Substitutions in an antibody Fv against a bacterial DUF695 domain

A tryptophan on a loop near the N-terminus marks this site on a bacterial DUF695 domain-containing protein. The site also takes in neighbouring strands and a loop that begins with glycine, threonine and proline. All structures and outcomes here are computed, and no affinity has been measured.

Target sequence: MSEKWNTLTSDNWTFCQYKSLKLKAFISLGGTPDQDIVYYVTCTDLEDKKDFFQTEYPELLHALEDINKRYGHWPLADLRAPDEEDAGCGSCSAH

Starting Fv: VH: EVQLVESGGGLVQPGGSLRLSCAASGFTFSTYNMSWVRQAPGKGLEWVSVIFTGGYTRYADSVKGRFTISRHNSKNTLYLQMNSLRAEDTAVYYCARVRTSLDVWGQGTTVTVSS VL: DIVMTQSPSFLSASVGDRVTITCRASQGVDDQFLAWYQQKPGKAPKLLIYAADRLESGVPSRFSGSGSGTEFTLTISSLQPEDFATYYCQQLSKRFAITFGQGTKLEIK

Backbone model:
């Protein structure tokens, strides 16, 4: 269990997200119609009902720079922790 | 706990169709890419398809044009529609959650394509 | 497509041995997209190593990964009886094509 993460890095972006009171921000892989992979920076509500912001980057480094600049002041959550309150549909069980 | 449970496997004749489902629980389904991977009896793992959070899809050449991956985020369910089935499609089909790798797998559902 | 070739295809070793399995890619692979899986008979695969050298949560520390570019290794530092399994490497390419190595079956003497 990692407890030392403060910002998103190349080591943790797949299992950490920034969270505020009502919103979360994270990096994910995306695909384009041209079949190249990209990195999405997404900000959405905690229940995934509405995307507030999404930008794509061809390089992870650029996605990291953007998300840390925009959301780095939010607490960073480690989703690998075996915590039941964030698991399941609707984000209510272990994480 | 994070779980993926596949269903819909069975026996089907060549040229037939089958729809697989994968029920997800224990995580926020809509924020993850999802994939199907298959394993023919006694053989290794073969990637089949992926669907991204944005809805784009990718397929292995061996199934392109015959299989369709889809998802229903409000039902936490991933699907694989398999048409024009062939004997070589016989396999255990696994549902998997994608980060940069396949970090959570279901236990699989068996598809047998036989005359 | 990137072809992943594992060696050896079959390995027999004793408890306590150090075991190394190699995966070679036909083209350069971004190591953040290189993974290793363990599969026991009748079970689904289980992620061991992601990003070439990062240990997945809950995986024993005797497992490690290394490598970059076209050559990657999975090492078990002190083989245990429960490590009998087939091991697969996997890459995800820039074009989001996922390929697995053919597998390495590890048998305990």

Numbering is sequential along each chain. Antibody residues are marked heavy or light, and all others belong to the target. At the start, the tryptophan, Trp13, lies against heavy CDR-H3 and light CDR-L1, while CDR-H2 covers Gly30 to Pro33 and CDR-L3 meets Ile37. Each design is compared with the parent sequence, the best one so far.

1. Heavy T31D, in CDR-H1, replaces a threonine resting on Phe26, and heavy R99A, in CDR-H3, removes an arginine hydrogen-bonded to Thr14. The variant is predicted to bind the target better, and both substitutions enter the parent sequence. Heavy Asp31 keeps the Phe26 contact and adds a salt bridge to Lys24. Heavy Ala99 still touches Thr14, without the hydrogen bond, and heavy Thr28 leaves Asp48. The new charge pair is a plausible cause, though the substitutions are not tested separately.

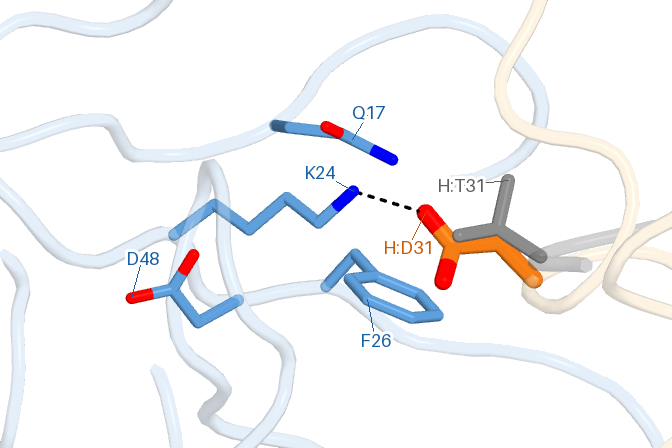
Heavy T31D beside target Gln17, Lys24, Phe26 and Asp48, with the old side chain gray, the new one orange and target residues blue. These views use one predicted model apiece and draw its polar contacts as dashes; only those that persist from model to model count as bonds in the text.

2. Light E56H changes a CDR-L2 glutamate with no persistent target contact, and light S93Y a CDR-L3 serine that grazes Ile37. Predicted binding falls far below that of the parent sequence, which stays. The model cannot place this Fv reliably. Tyrosine may crowd CDR-L3, but the sparse original contacts do not explain so large a loss.

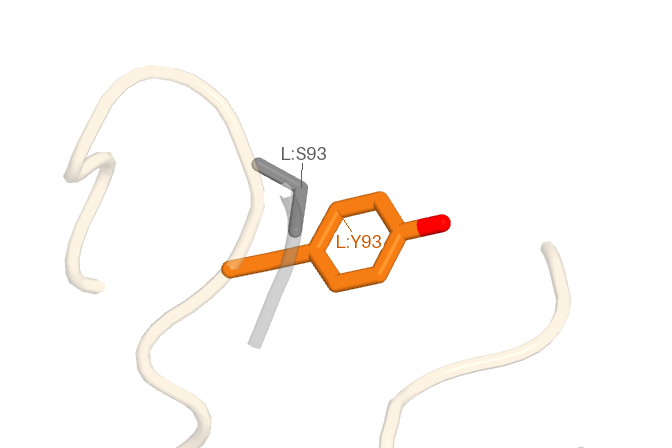
Light S93Y, with no target residue near enough to draw.

3. Heavy F52W enlarges the CDR-H2 ring lying on Gly30 and Gly31, while light S57Q lengthens a CDR-L2 serine touching Arg80. Together they are predicted to be highly detrimental to binding and are dropped. No dependable complex emerges. Glycines let a flat ring approach the backbone closely, and an indole may not fit that space, although the glutamine could also contribute.

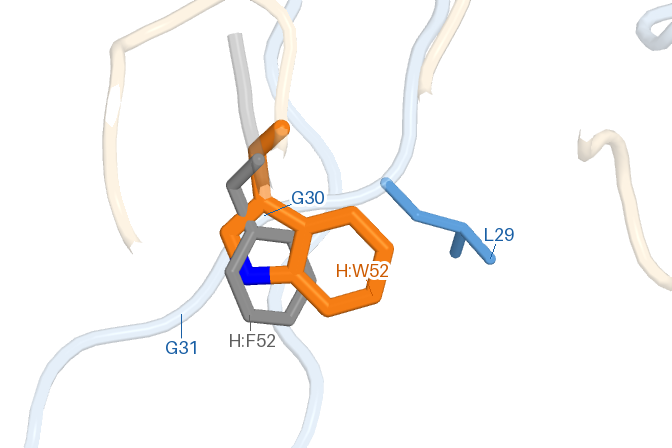
Heavy F52W with target Leu29, Gly30 and Gly31.

4. Heavy T100I alters the CDR-H3 threonine that sits against Trp13. Modelled binding is much weaker, so threonine stays. The binding mode becomes uncertain, and this substitution alone is responsible. Isoleucine keeps the branched shape but is larger and lacks the hydroxyl, suggesting that this spot needs threonine's particular size or polarity.

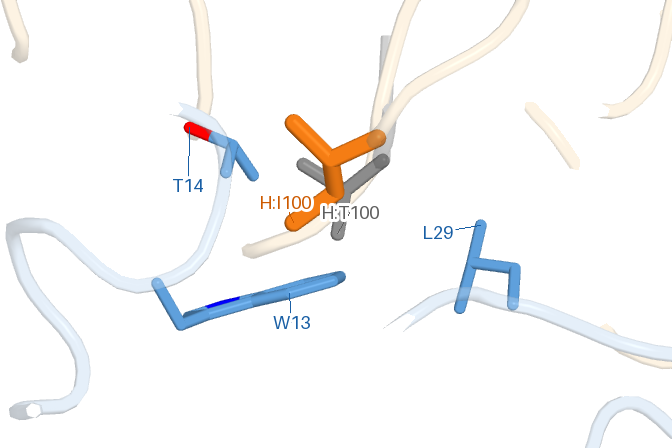
Heavy T100I with target Trp13, Thr14 and Leu29.

5. Heavy G54N adds a side chain to a CDR-H2 position that has no lasting contact with the target. The variant is expected to bind better and becomes the parent sequence. Heavy Asn54 hydrogen-bonds to Tyr40, and light Arg95 now touches Asp36. The short amide probably helps by reaching a polar partner unavailable to glycine.

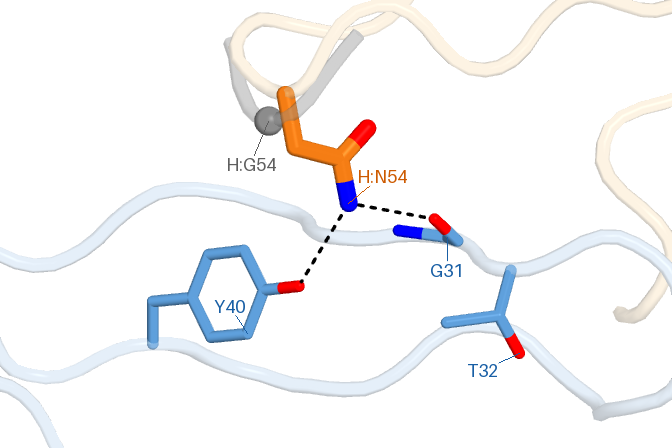
Heavy G54N with target Gly31, Thr32 and Tyr40.

6. Heavy F52Y and light F96Y each add a hydroxyl to a phenylalanine, the first lying on Gly31, the second, in CDR-L3, on Leu29 and Ile37. Computed binding drops steeply, and neither is kept. The model settles on no convincing arrangement. Burying a hydroxyl without a partner is costly, which could apply to either ring.

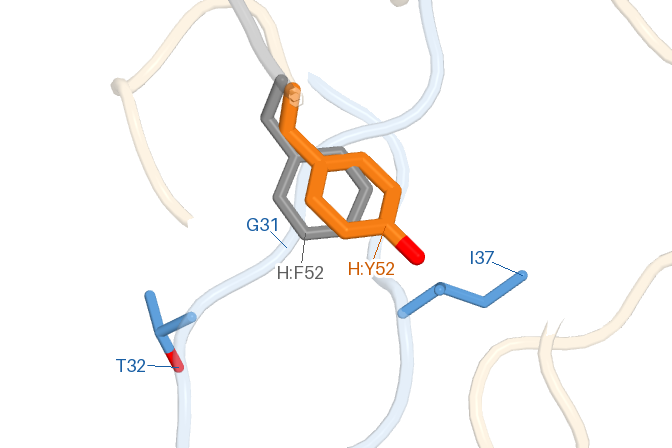
Heavy F52Y, laid onto the earlier design's pose, with target Gly31, Thr32 and Ile37.

7. Heavy R58S removes a CDR-H2 arginine that touches Pro33 and hydrogen-bonds to the backbone of Thr32 and Gln35. Light L92Y replaces a CDR-L3 leucine that just brushes Ile37. The pair is predicted to harm binding severely, leaving the parent sequence unchanged. There is no trustworthy complex to inspect. Serine is probably too short to reach the target loop, and tyrosine may add crowding.

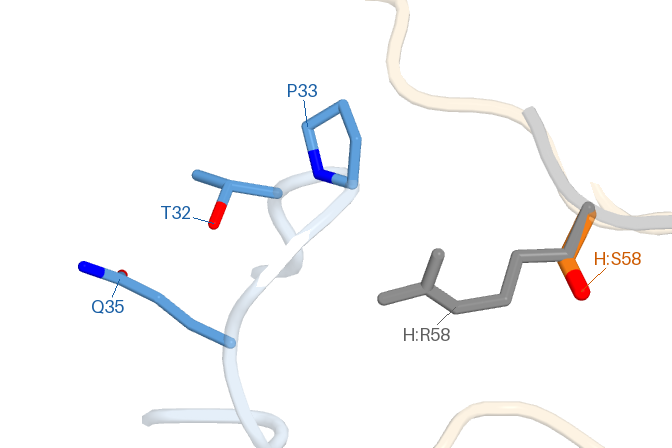
Heavy R58S, laid onto the earlier design's pose, with target Thr32, Pro33 and Gln35.

8. Heavy R58Y changes that same arginine, with its hold on Thr32, Pro33 and Gln35, on its own. Predicted binding is stronger, and the substitution is carried forward. Heavy Tyr58 preserves the Thr32 backbone hydrogen bond and lies against Gln35. Heavy Phe52 and light Lys94 gain contact with Ile37, and light Tyr50 with Phe15, while CDR-L3 gives up contacts with Asp36 and Leu29. The position seems to need reach and a hydrogen-bond donor more than a charge.

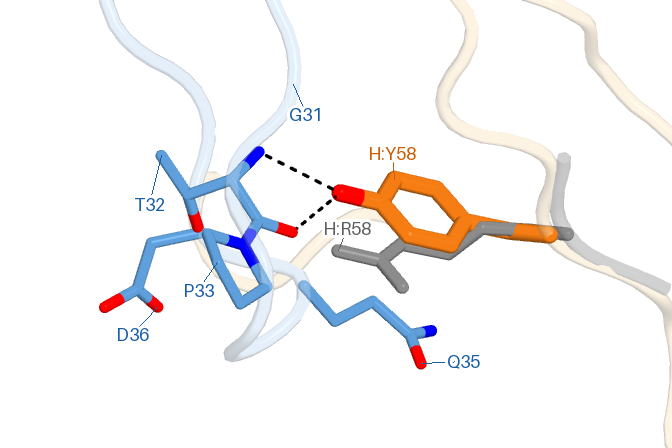
Heavy R58Y with target Gly31, Thr32, Pro33, Gln35 and Asp36.

9. Light R54L removes a CDR-L2 salt bridge to Asp11. It comes with light F96Y, at a residue that touches Ile37 and hydrogen-bonds to Gln35 through its backbone. The variant is predicted to bind worse and is set aside. Light Leu54 merely touches Asp11. Light Tyr96 keeps Ile37 but loses the backbone-to-backbone bond with Gln35, and heavy Phe52 and light Lys94 come off Ile37 as light Leu92 moves onto it. Either the missing salt bridge or the disturbed packing could be responsible.

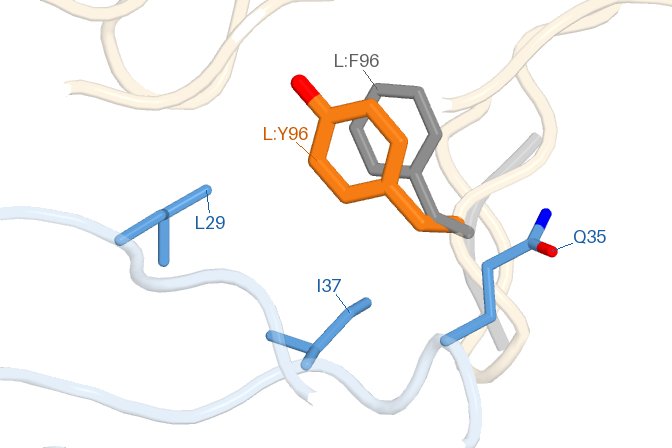
Light F96Y with target Leu29, Gln35 and Ile37.

10. Heavy S30R replaces a CDR-H1 serine hydrogen-bonded to Lys49, and light Y50E a framework tyrosine resting on Phe15. Computed binding rises, and both join the parent sequence. Heavy Arg30 hydrogen-bonds to the Asp45 backbone. Light Glu50 forms a salt bridge with Arg80, as does light Glu56, while light Ser57 leaves that arginine. Light Arg54 trades its Asp11 salt bridge for a backbone hydrogen bond. Acidic groups around Arg80 plausibly help, but heavy Arg30 may share the credit.

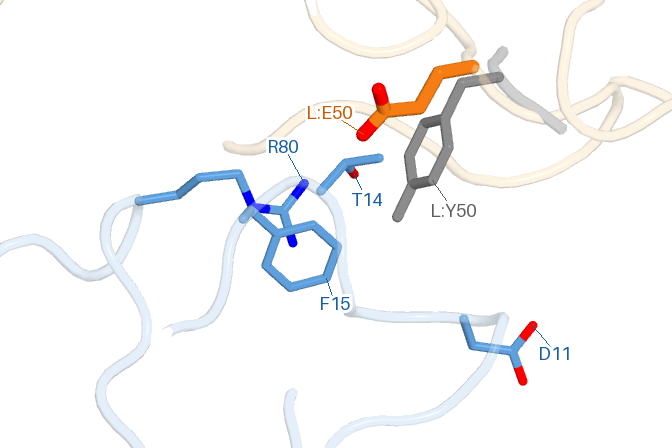
Light Y50E with target Asp11, Thr14, Phe15 and Arg80.

11. Light Q32N shortens a CDR-L1 glutamine hydrogen-bonded to Trp13, and light S57R replaces a serine now only skimming Arg80. The combination is predicted to be neutral for binding and is not adopted. Light Asn32 loses steady contact, light Arg57 lies against Arg80 and Ala81, and heavy Thr28 loses a hydrogen bond to Lys24. The changes may offset each other, or each may matter little.

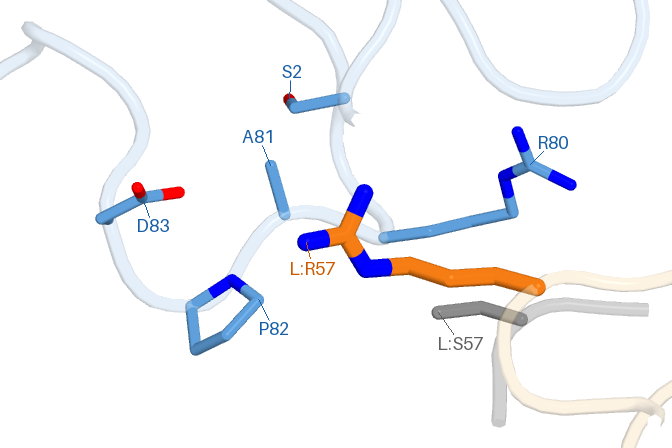
Light S57R with target Ser2, Arg80, Ala81, Pro82 and Asp83.

12. Heavy T28V removes the CDR-H1 hydroxyl bonded to Lys24, and heavy Y56D replaces the CDR-H2 ring covering Gly31, Thr32 and Pro33. Modelled binding is far weaker, and the parent sequence stands. Heavy Val28 hardly reaches Lys24, heavy Asp56 only grazes Gly31, and the light Glu56 salt bridge disappears. Losing the ring is the likelier cause, since design 11 loses the same Lys24 hydrogen bond without a net penalty.

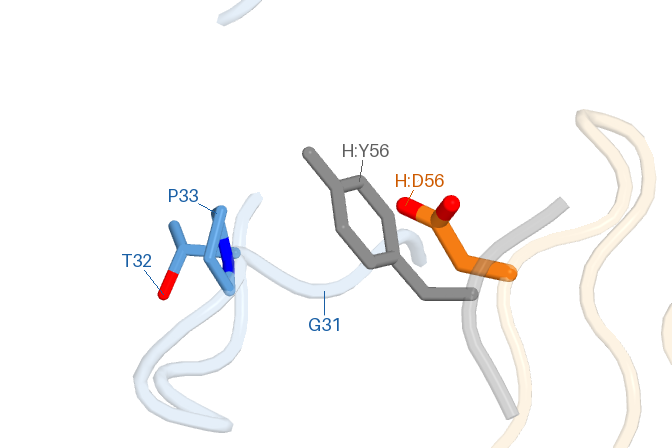
Heavy Y56D with target Gly31, Thr32 and Pro33.

13. Light R54I replaces an arginine that now touches Phe15 and hydrogen-bonds to Thr14 and the Asp11 backbone. The variant is expected to bind about equally, and arginine is retained. Light Ile54 simply rests on Asp11, and light Ser57 returns to Arg80 as light Glu56 lets go. The arginine's hydrogen bonds apparently add little. This casts some suspicion on light F96Y in design 9, although the arginine had a salt bridge in that background.

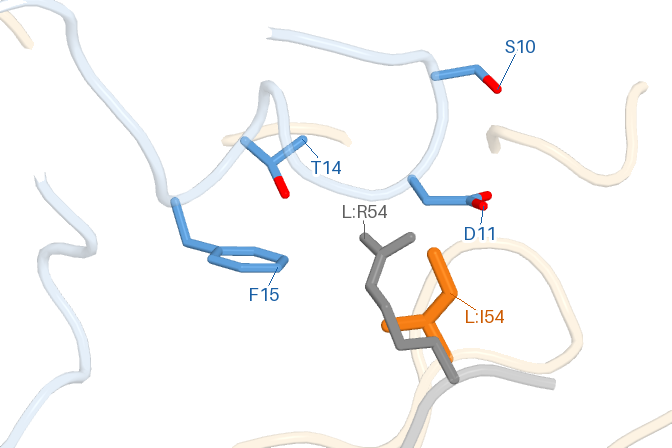
Light R54I with target Ser10, Asp11, Thr14 and Phe15.

14. Heavy F52M replaces the ring now contacting Leu29, Gly30, Gly31 and Ile37, and heavy T100D puts a charge against Trp13. Predicted binding falls sharply, and both are discarded. The Fv has no well-defined placement. Flexible methionine may cover the glycines poorly, and aspartate may be costly to bury. With design 4, this hints that neither a larger nonpolar group nor an acid can stand in for the threonine.

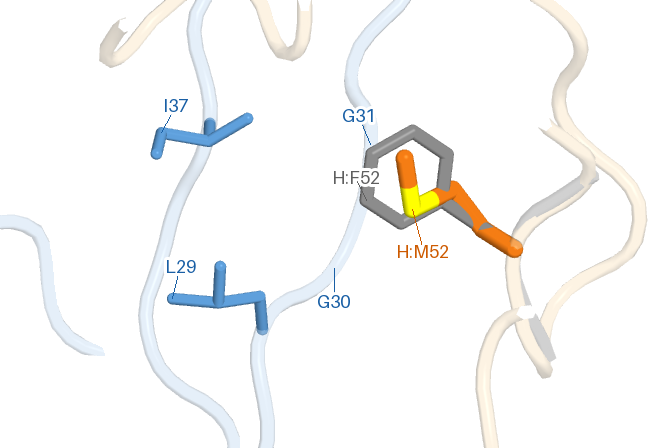
Heavy F52M, laid onto the earlier design's pose, with target Leu29, Gly30, Gly31 and Ile37.

15. Light Q32M swaps the amide hydrogen-bonded to Trp13 for a nonpolar chain of similar length. The substitution is predicted to be neutral for binding, so glutamine stays. Light Met32 nestles against Trp13, Tyr39 and Leu60, while the light Glu56 salt bridge is lost. Packing may replace the hydrogen bond, but asparagine's lack of contact in design 11 suggests that this position contributes little either way.

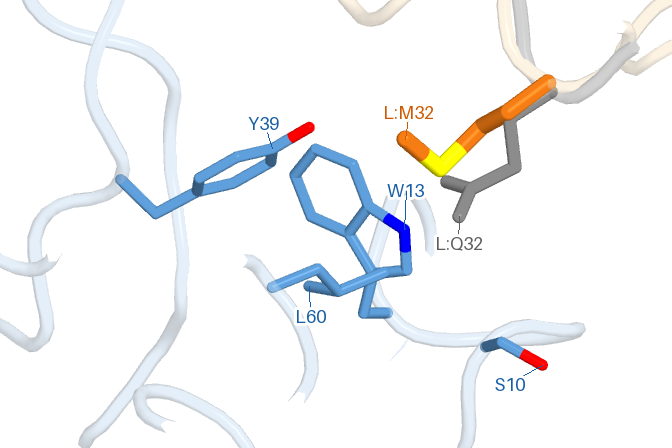
Light Q32M with target Ser10, Trp13, Tyr39 and Leu60.

16. Heavy Y32D replaces a CDR-H1 tyrosine in marginal contact with Gln17 and Leu79, and heavy F52L replaces the ring spanning Leu29 to Gly31 and Ile37. Computed binding is weaker, and neither is kept. Heavy Asp32 makes no stable contact, and heavy Leu52 reaches only the glycines. Light Phe96 gains Leu29 and Gly30 but loses its backbone-to-backbone bond with Gln35. Heavy Tyr58 leaves Gly31, and light Glu56 leaves Arg80. Leucine probably underfills the space, though the aspartate may also cost something.

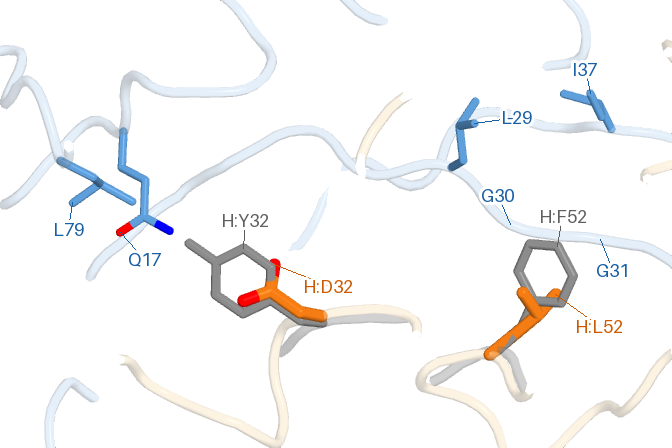
Heavy F52L and Y32D with target Gln17, Leu29, Gly30, Gly31, Ile37 and Leu79.

The best overall is design 10, which carries heavy S30R, T31D, G54N, R58Y and R99A with light Y50E. Its interface is modelled with confidence, and it is predicted to bind far better than the starting Fv.

Final Fv: VH: EVQLVESGGGLVQPGGSLRLSCAASGFTFRDYNMSWVRQAPGKGLEWVSVIFTNGYTYYADSVKGRFTISRHNSKNTLYLQMNSLRAEDTAVYYCARVATSLDVWGQGTTVTVSS VL: DIVMTQSPSFLSASVGDRVTITCRASQGVDDQFLAWYQQKPGKAPKLLIEAADRLESGVPSRFSGSGSGTEFTLTISSLQPEDFATYYCQQLSKRFAITFGQGTKLEIK

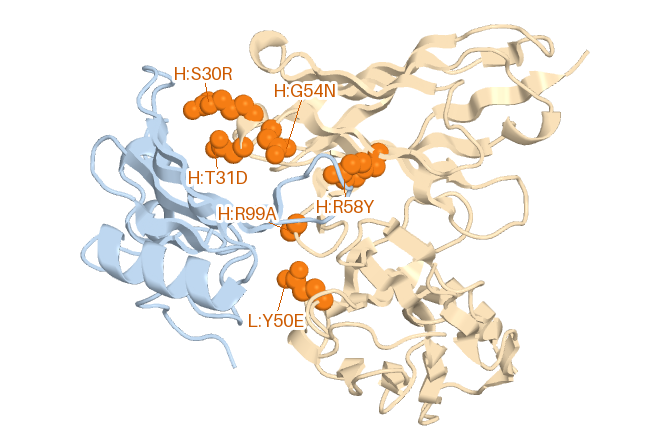
The whole final complex, with the target pale blue, the binder pale orange and side chains that differ from the start as orange spheres.

For this target, the predictions favor aromatic cover over Leu29 to Ile37, supplied by heavy Phe52, Tyr56 and Tyr58 and light Phe96. Backbone hydrogen bonds from heavy Asn33 to Leu29, and from CDR-L3 to Gln35 and Ile37, accompany that packing. They also favor threonine at heavy 100 against Trp13, and a short amide at heavy 54 for Tyr40. At the edges they favor acids facing target bases, heavy Asp31 for Lys24 and light Glu50 for Arg80. Those acids arrive together with heavy Ala99 and Arg30, respectively, so their individual worth is uncertain.

Light 32, 54 and 57 each accept at least one alternative with little predicted change. The predictions argue against isoleucine at heavy 100 and, less directly because the substitutions come in pairs, against aspartate there, replacing heavy Phe52, shortening heavy 56 or 58, and putting tyrosine at light 92, 93 or 96.